# Predicted effects of sequence edits on a minibinder for a DCC-family oxidoreductase

The binder covers a mixed surface on the target, thiol-disulfide oxidoreductase DCC from Verrucomicrobiota; the sequence shown may be one domain of that protein. The surface joins the end of an acidic helix, the glycine- and proline-containing loop that follows it, and the exposed edge of a β-strand. The binder is a 94-residue helical minibinder with one short strand. All structures and outcomes reported here are computed predictions, and nothing was measured.

Target sequence: MRQDNRGVIYFDGVCGLCNRFVRFVLRRDRRHVFRYAPLQGASFHNLVEESGIPPRSDSLVVVWYTGEGREQIFVRGQAVLVILRQLPSYRWLAALLGILPLPWLDRLYDRVAAGRYRFFGKSEICRKPTEEEERYFLD

Starting binder sequence: SREALVDELLRRADGLKEPAAKADALEKLRRLRDARSPAEVRALAREFSARDIAKDIFEGQPGGVYDLNEMRETIRLARRLFDEAYREFGVPPQ

Predicted starting complex, target first:
């Protein structure tokens, strides 16, 4: 019997690229296995206090809950892969990127992350979800 | 006991792959193991916290995927280590 898996995506709420990526994922997550919270919000703060993760506000973090009670944290490139694996149209991309050695995947992630504010802008305030999106956001 | 908590955290630190984080974690644990006075415990509590030990153990692991339950247990053990040191030497926690 297959058990349901769930994830929480913690993202930089003031980053234009990150907000676009989260919206992209939300629209394609047809089974709605993901919930979303900004790194600036209370949900991530509680995770930091509970786990000892550094309180970083500028990288993608995914917490993945398996039906067997395992709870895993994926960061940087691995976070992107776990997300893409859950999107039916993008499993092929996850497979291709998964061939890369981890240092190369994280190097690619870091390149995109380093330019995110310059090319996509930074907000002074975390962007609020729309009314339709609100049910999938934890904060 | 303090010695048992240090031994368990040392086992977790021994498995670390990143040498700088491993060395930092081992040094912090050694200093807490070897503390013999309230002044030493107070000095160590001003230098680093249980979160700093957990951070070193987190950063010393191969990157990308981590077990959240193991991370929770590591910080719990580090907090208990400081609590036991405080109790043993009569130092108020901060």
């Amino acid at each position: 019997m297959r058990q349901d898996n769930r994830g929480v995506i913690y993202f930089d709420g003031v980053c234009g690229l990150c907000n676009r990526f989260v919206r992209f994922v939300l629209r394609r997550d047809r089974r709605h296995v993901f919930r979303y919270a900004p790194l600036q919000g209370a949900s991530f703060h509680n995770l930091v206090e509970e786990s000892g993760i550094p309180p970083r506000s500028d990288s993608l973090v995914v917490v993945w809950y398996t039906g067997e009670g395992r709870e895993q944290i994926f960061v940087r490139g691995q976070a992107v892969l776990v997300i893409l694996r859950q999107l039916p149209s993008y499993r092929w991309l996850a497979a291709l990127l998964g061939i890369l050695p981890l240092p190369w995947l994280d190097r690619l992630y870091d390149r995109v992350a380093a330019g995110r504010y310059r090319f996509f802008g930074k907000s002074e305030i975390c962007r609020k979800p729309t009314e339709e999106e609100e049910r999938y956001f934890l904060d | 006991s303090r010695e048992a908590l240090v031994d368990e955290l040392l086992r977790r630190a021994d498995g670390l792959k990143e040498p700088a984080a491993k060395a930092d974690a081992l040094e912090k644990l050694r200093r807490l193991r070897d503390a013999r006075s309230p002044a030493e415990v107070r000095a160590l509590a001003r230098e680093f916290s249980a979160r700093d030990i957990a951070k070193d153990i987190f950063e010393g692991q191969p990157g990308g995927v981590y077990d959240l339950n193991e991370m929770r247990e590591t910080i719990r053990l580090a907090r208990r280590l400081f609590d036991e040191a405080y109790r043993e030497f009569g130092v108020p926690p901060q």

In the starting model, binder G64, Y66 and L68 made backbone-to-backbone H-bonds with target V75, I73 and E71, extending the target's strand edge. Binder V65 packed on target F74 and Q78, and L68 on L47, E71 and I73. From helix 4, F58 packed on target I53 and P54, while the R51 side chain H-bonded to the backbone of V48. On helix 5, M71 packed on target S51, I53 and I73, I75 packed on S51, R72 formed salt bridges with E50 and E71, and the R79 side chain H-bonded to the backbone of E49. Each trial below was compared with the reference, the best design so far.

1. Trial 1 made one edit, D67E, in the binder's strand. It ranked about level with the reference, which was kept. D67 had made only slight contact with target E71. E67 packed on target R70, formed a salt bridge with it and H-bonded to Q72. The longer acid probably reached further, but these added contacts brought no predicted gain.

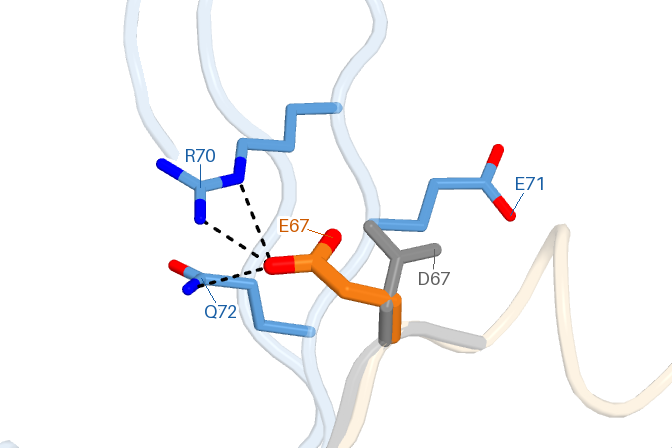
Close-up of D67E with target R70, E71 and Q72 in blue, the old side chain in gray and the new one in orange. Each close-up shows one of several predicted models, with close polar atoms joined by dashes; only those that persist from model to model count as bonds in the text.

2. Trial 2 tested N69E, at the start of binder helix 5. Predicted affinity was essentially unchanged, and the reference stayed in place. N69 had lightly touched target G69 and E71; E69 kept only a light contact with E71. Binder D67 gained a salt bridge with target R70. An acid beside target E71 offers no evident charge match, which may be why nothing was gained.

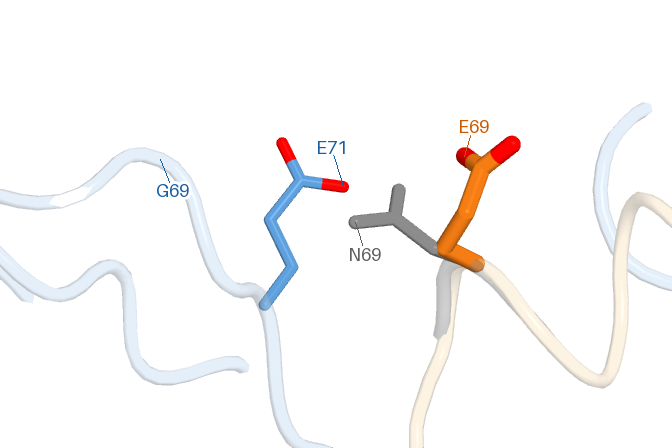
Close-up of N69E with target G69 and E71.

3. Trial 3 combined G63R + G64Q + M71H. The set ranked far worse in silico, so the reference was retained. G63 had lightly touched target L102, G64 had paired through its backbone with V75, and M71 had packed on S51, I53 and I73. None of the three new residues was placed dependably. Replacing M71 with a more polar histidine may have suited the I53 and I73 surface poorly, but the edits cannot be separated.

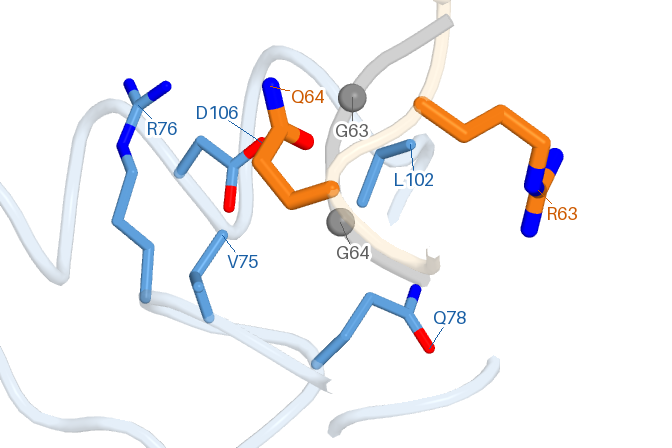
Close-up of G64Q and G63R with target V75, R76, Q78, L102 and D106.

4. Trial 4 joined Q61A + G64N + R79K + A85L. Together they were predicted to weaken binding, and the reference did not change. Q61 and A85 had no steady target contact. G64 had supplied the backbone H-bond with target V75, and R79 a side-chain H-bond to the backbone of E49. The model gave no reliable position for any replacement, so the contacts do not show which edit was responsible.

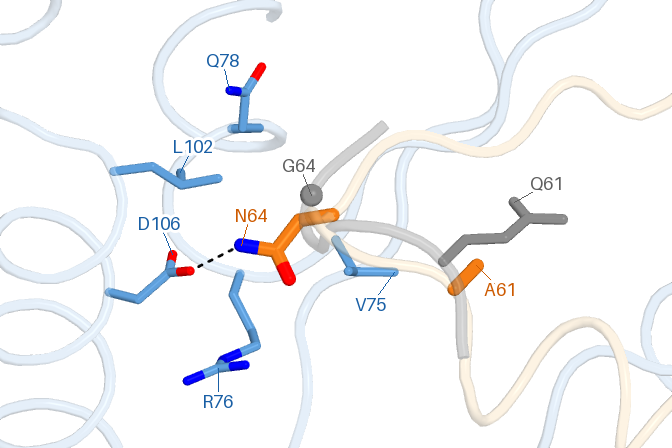
Close-up of G64N and Q61A with target V75, R76, Q78, L102 and D106.

5. Trial 5 made the single edit I75F on helix 5. It outperformed the reference in silico and became the new reference. I75 had packed only on target S51, whereas F75 packed on E50, S51 and G52. Binder R72 also gained packing on S51, while M71 lost its packing there and R79 lost its H-bond to the backbone of E49. The larger aromatic ring probably covered more of the helix end, outweighing those losses.

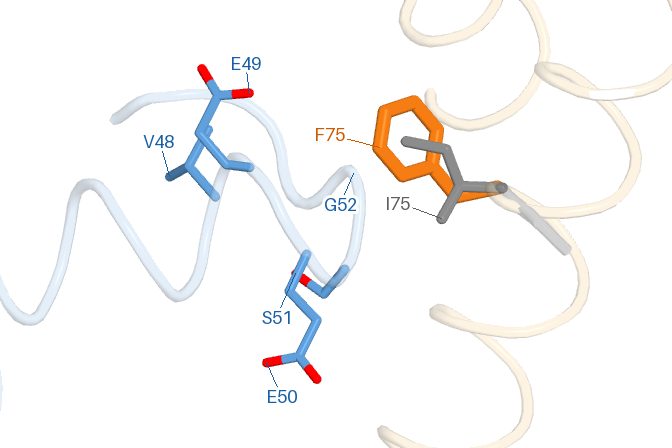
Close-up of I75F with target V48, E49, E50, S51 and G52.

6. Trial 6 brought together R51I + G64L + L68S + F75G. It ranked far worse than the reference, which was kept. In that reference, R51 H-bonded to the backbone of target V48 and formed a salt bridge with E49, G64 paired with V75, L68 packed on L47, E71 and I73, and F75 packed on E50, S51 and G52. No new residue had a trustworthy pose. Much nonpolar side chain was removed at 68 and 75, a plausible contributor, though the blame cannot be divided.

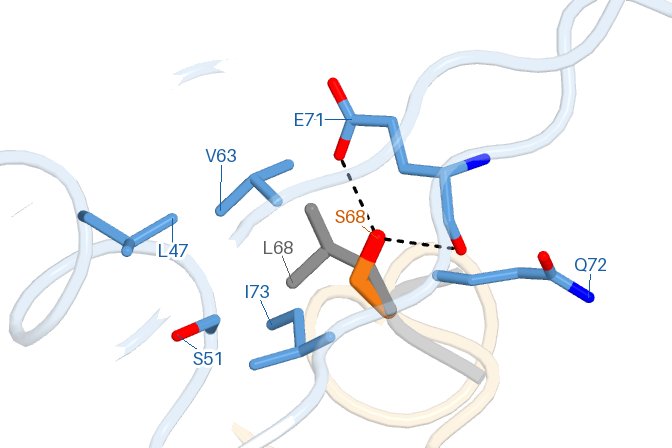
Close-up of L68S with target L47, S51, V63, E71, Q72 and I73.

7. Trial 7 changed only R72, with R72L. This was expected to reduce affinity by a large margin, so the edit was not carried forward. R72 had packed on target E50 and S51 and formed salt bridges with E50 and E71. L72 still packed on E50 and S51 but lost both salt bridges. Leucine can neither pair with the acids nor form side-chain H-bonds, which likely explains the drop.

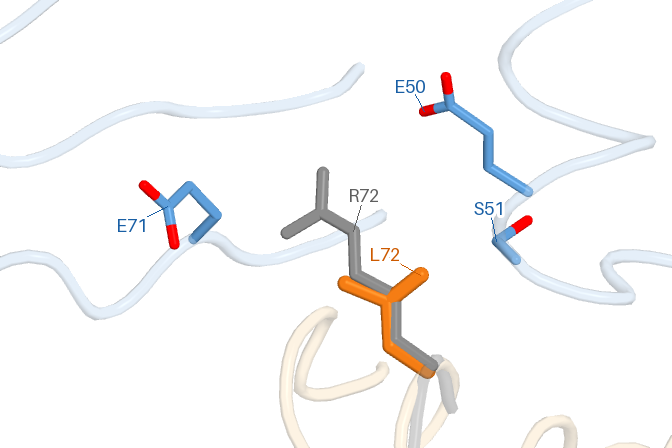
Close-up of R72L with target E50, S51 and E71.

8. Trial 8 introduced A54M on helix 4. It was predicted to strengthen binding, and the variant became the reference. A54 had no steady target contact; M54 packed on target G52. Elsewhere, R51 lost packing on V48, and M71 lost packing on I53 and I73. The longer nonpolar side chain probably added useful cover over the loop, despite those losses.

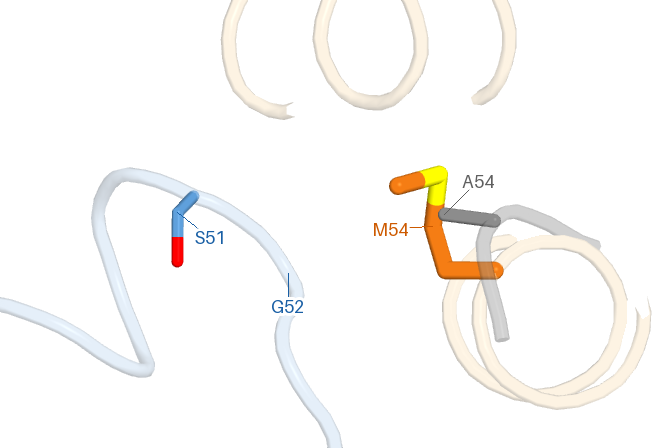
Close-up of A54M with target S51 and G52.

9. Trial 9 combined F58K + P62A + L68I + R72Y. The result was far worse in the predicted ranking, and the reference stood. F58 had packed on target P54, P62 had lightly touched L102 and D106, L68 had packed on L47, E71 and I73, and R72 had held salt bridges with E50 and E71. None of the replacements could be placed with confidence. Charge at 58 and loss of charge at 72 are both plausible problems, but neither was isolated here.

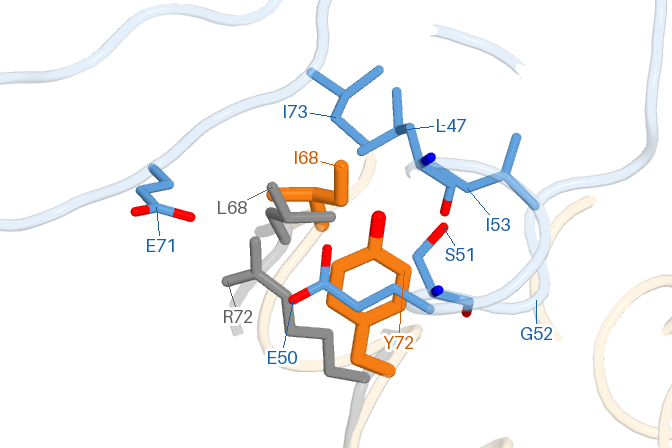
Close-up of L68I and R72Y, laid onto the earlier design's pose, with target L47, E50, S51, G52, I53, E71 and I73.

10. Trial 10 tested G63K + N69H + R72N + F75M. It underperformed in silico, leaving the reference unchanged. K63 kept light contacts with target Q78 and L102, and H69 kept one with E71. N72 replaced the salt bridges to E50 and E71 with a side-chain H-bond to the backbone of S51, while M75 packed on E50, S51 and G52. Binder K55 lost packing on P54, and L68 lost packing on L47. The lost charge pairing may have mattered, but the edits came together.

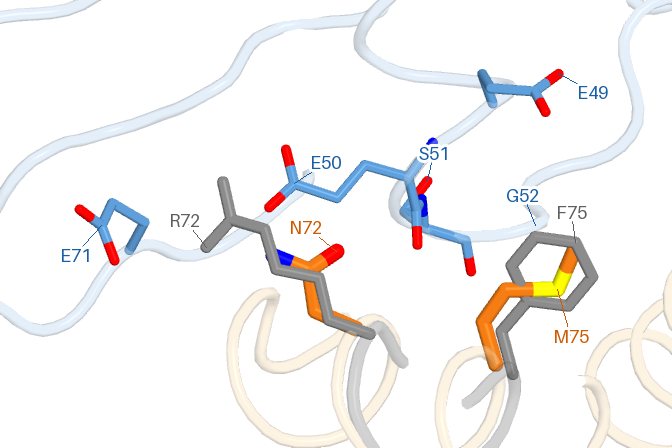
Close-up of F75M and R72N with target E49, E50, S51, G52 and E71.

11. Trial 11 combined D14S + G15A + K22R + R51Q. The combination was expected to enhance affinity and became the reference. Positions 14, 15 and 22 had no steady target contact before or after. At 51, the arginine side chain's H-bond to the backbone of target V48 gave way to glutamine H-bonds to the backbone of G52 and I53, with packing on G52. F58 also gained packing on G52, Y66 on I73 and F75 on E49, while R72 lost packing on S51. Glutamine's polar, uncharged end may suit the loop backbone, though its share of the gain is unknown.

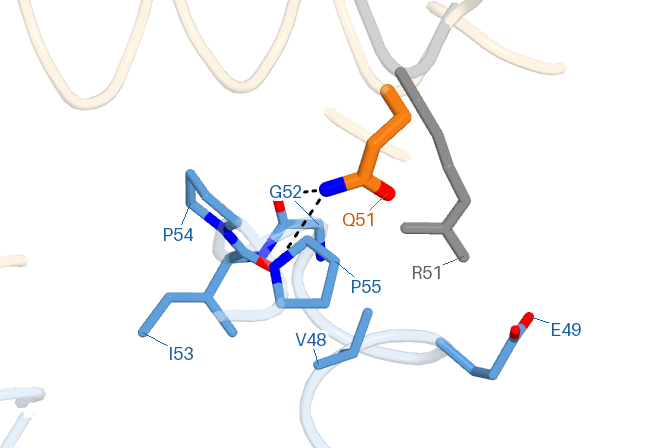
Close-up of R51Q with target V48, E49, G52, I53, P54 and P55.

12. Trial 12 made the edit P38A on helix 3. Its predicted rank was practically the same, and the edit was not adopted. Neither P38 nor A38 had a steady target contact. That distance from the interface is consistent with the flat result.

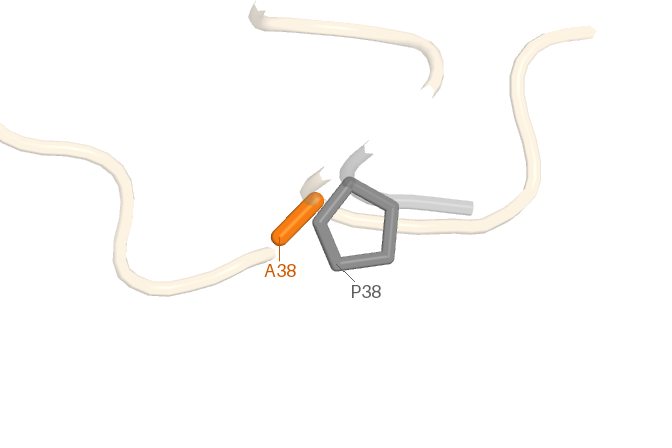
Close-up of P38A, with no target residue close enough to be drawn.

13. Trial 13 joined V6A + D67Q + R72S. It ranked better than the reference and replaced it. Position 6 had no steady target contact in either form. Q67 touched target R70, E71 and Q72 lightly. R72 gave up its salt bridges with E50 and E71, but S72 packed on E50 and its side chain H-bonded to the backbone there; L68 also gained packing on E50. Serine's small polar side chain may have partly replaced the lost charge pairing, but the gain belongs to the set.

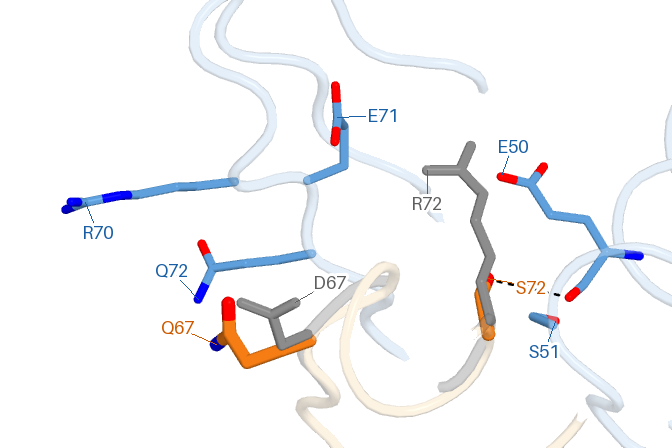
Close-up of R72S and D67Q with target E50, S51, R70, E71 and Q72.

14. Trial 14 put together Q51N + Y66K + Q67R + F75L. The set was predicted to weaken binding greatly, and the reference remained. Q51 had H-bonded to the backbone of target G52 and I53, Y66 had packed on I73 and V75, Q67 had made slight contacts, and F75 had packed on E49, S51 and G52. The new residues had no dependable pose. Loss of aromatic surface at 66 and 75 may have contributed, but no single cause can be assigned.

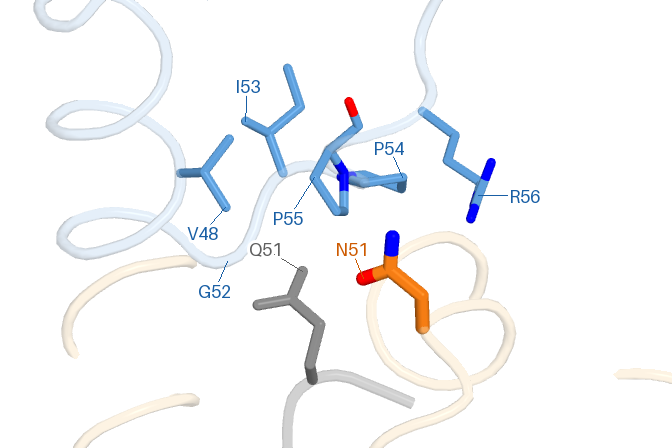
Close-up of Q51N, laid onto the earlier design's pose, with target V48, G52, I53, P54, P55 and R56.

15. Trial 15 made only F58E, on helix 4. The edit was expected to hurt binding severely and was rejected. F58 had packed on target G52, I53 and P54. E58 kept packing on P54 and formed a salt bridge with R56, but lost G52 and I53. S72 also lost its contacts with E50, as did L68. A charged side chain is probably a poor substitute for an aromatic ring on this largely nonpolar patch, even with a new salt bridge.

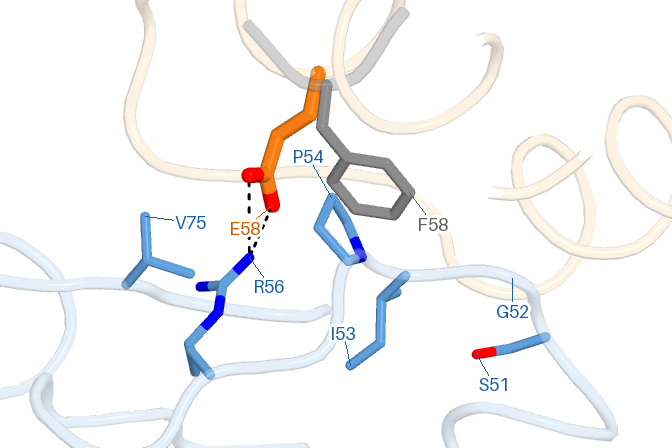
Close-up of F58E with target S51, G52, I53, P54, R56 and V75.

16. Trial 16 combined Q51L + G63P + M71F. It fell far below the reference in the predicted ranking, and the reference was kept. L51 packed on target V48 and G52 but lost Q51's H-bonds to the backbone of G52 and I53. P63 lightly touched L102 and D106, and F71 packed on I53. Binder F58 lost packing on G52 and I53, and K55 on P54. Leucine cannot replace glutamine's H-bonds, a likely but unisolated part of the decline.

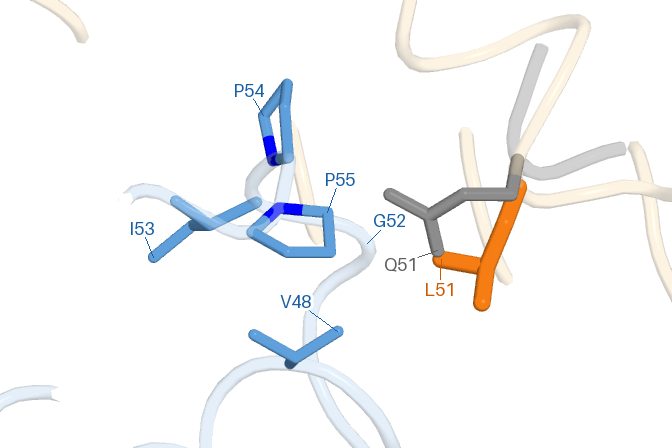
Close-up of Q51L with target V48, G52, I53, P54 and P55.

17. Trial 17 tested F75M alone. It was predicted to bind about as well as the reference, which was left unchanged. F75 had packed on target E49, S51 and G52; M75 kept S51 and G52 but lost E49, and L68 lost packing on E50. Methionine is also large and nonpolar, which may explain why the lost contacts cost little.

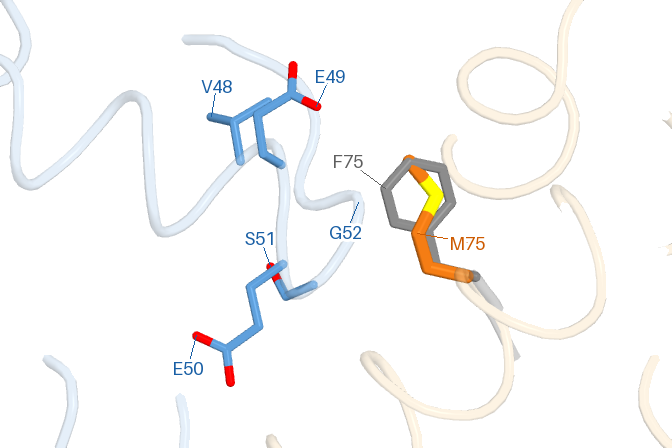
Close-up of F75M with target V48, E49, E50, S51 and G52.

The best design overall was the one from trial 13, predicted to rank far better than the start. It carries V6A, D14S, G15A, K22R, R51Q, A54M, D67Q, R72S and I75F.

Final binder sequence: SREALADELLRRASALKEPAARADALEKLRRLRDARSPAEVRALAREFSAQDIMKDIFEGQPGGVYQLNEMSETFRLARRLFDEAYREFGVPPQ

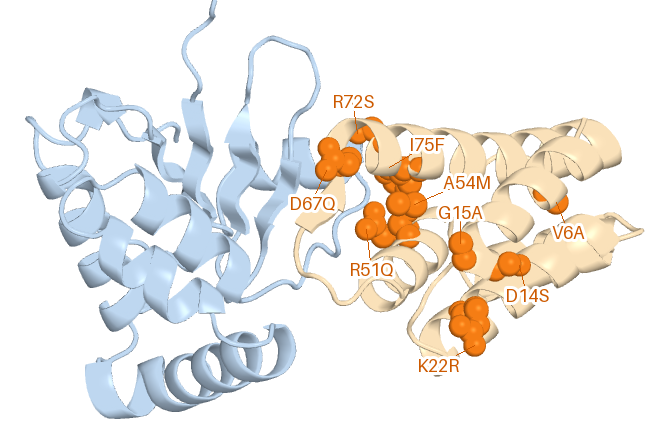
The whole final complex, with the target pale blue, the binder pale orange and the side chains that differ from the start shown as orange spheres.

What this target wants from a binder, as far as the predictions show, is nonpolar cover over the helix end and loop, combined with H-bonds to exposed backbone. Position 75 favors a large nonpolar side chain: phenylalanine outranked isoleucine, and methionine roughly matched it. Position 58 should stay aromatic, since glutamate alone was very costly. At 54, methionine is favored over alanine for its reach to target G52.

Polar side chains matter beside these contacts. At 51, glutamine suits the backbone of target G52 and I53, although it was only tested in combinations. At 72, leucine was clearly unfavorable when tested alone; arginine can pair with target E50 and E71, and serine succeeded within a set by H-bonding to the E50 backbone.

Along the strand edge, the predictions favor keeping G64, Y66 and L68, whose backbones pair with target V75, I73 and E71. Every set that altered one of them ranked worse, though none isolated its effect. Substitutions at G63 and M71 also appeared only in losing sets, so caution there is reasonable but unproven. The main things to avoid are charge on the patch under F58 and a purely nonpolar side chain at 72. Extra contacts alone are a weak guide: D67E gained several without improving the predicted rank.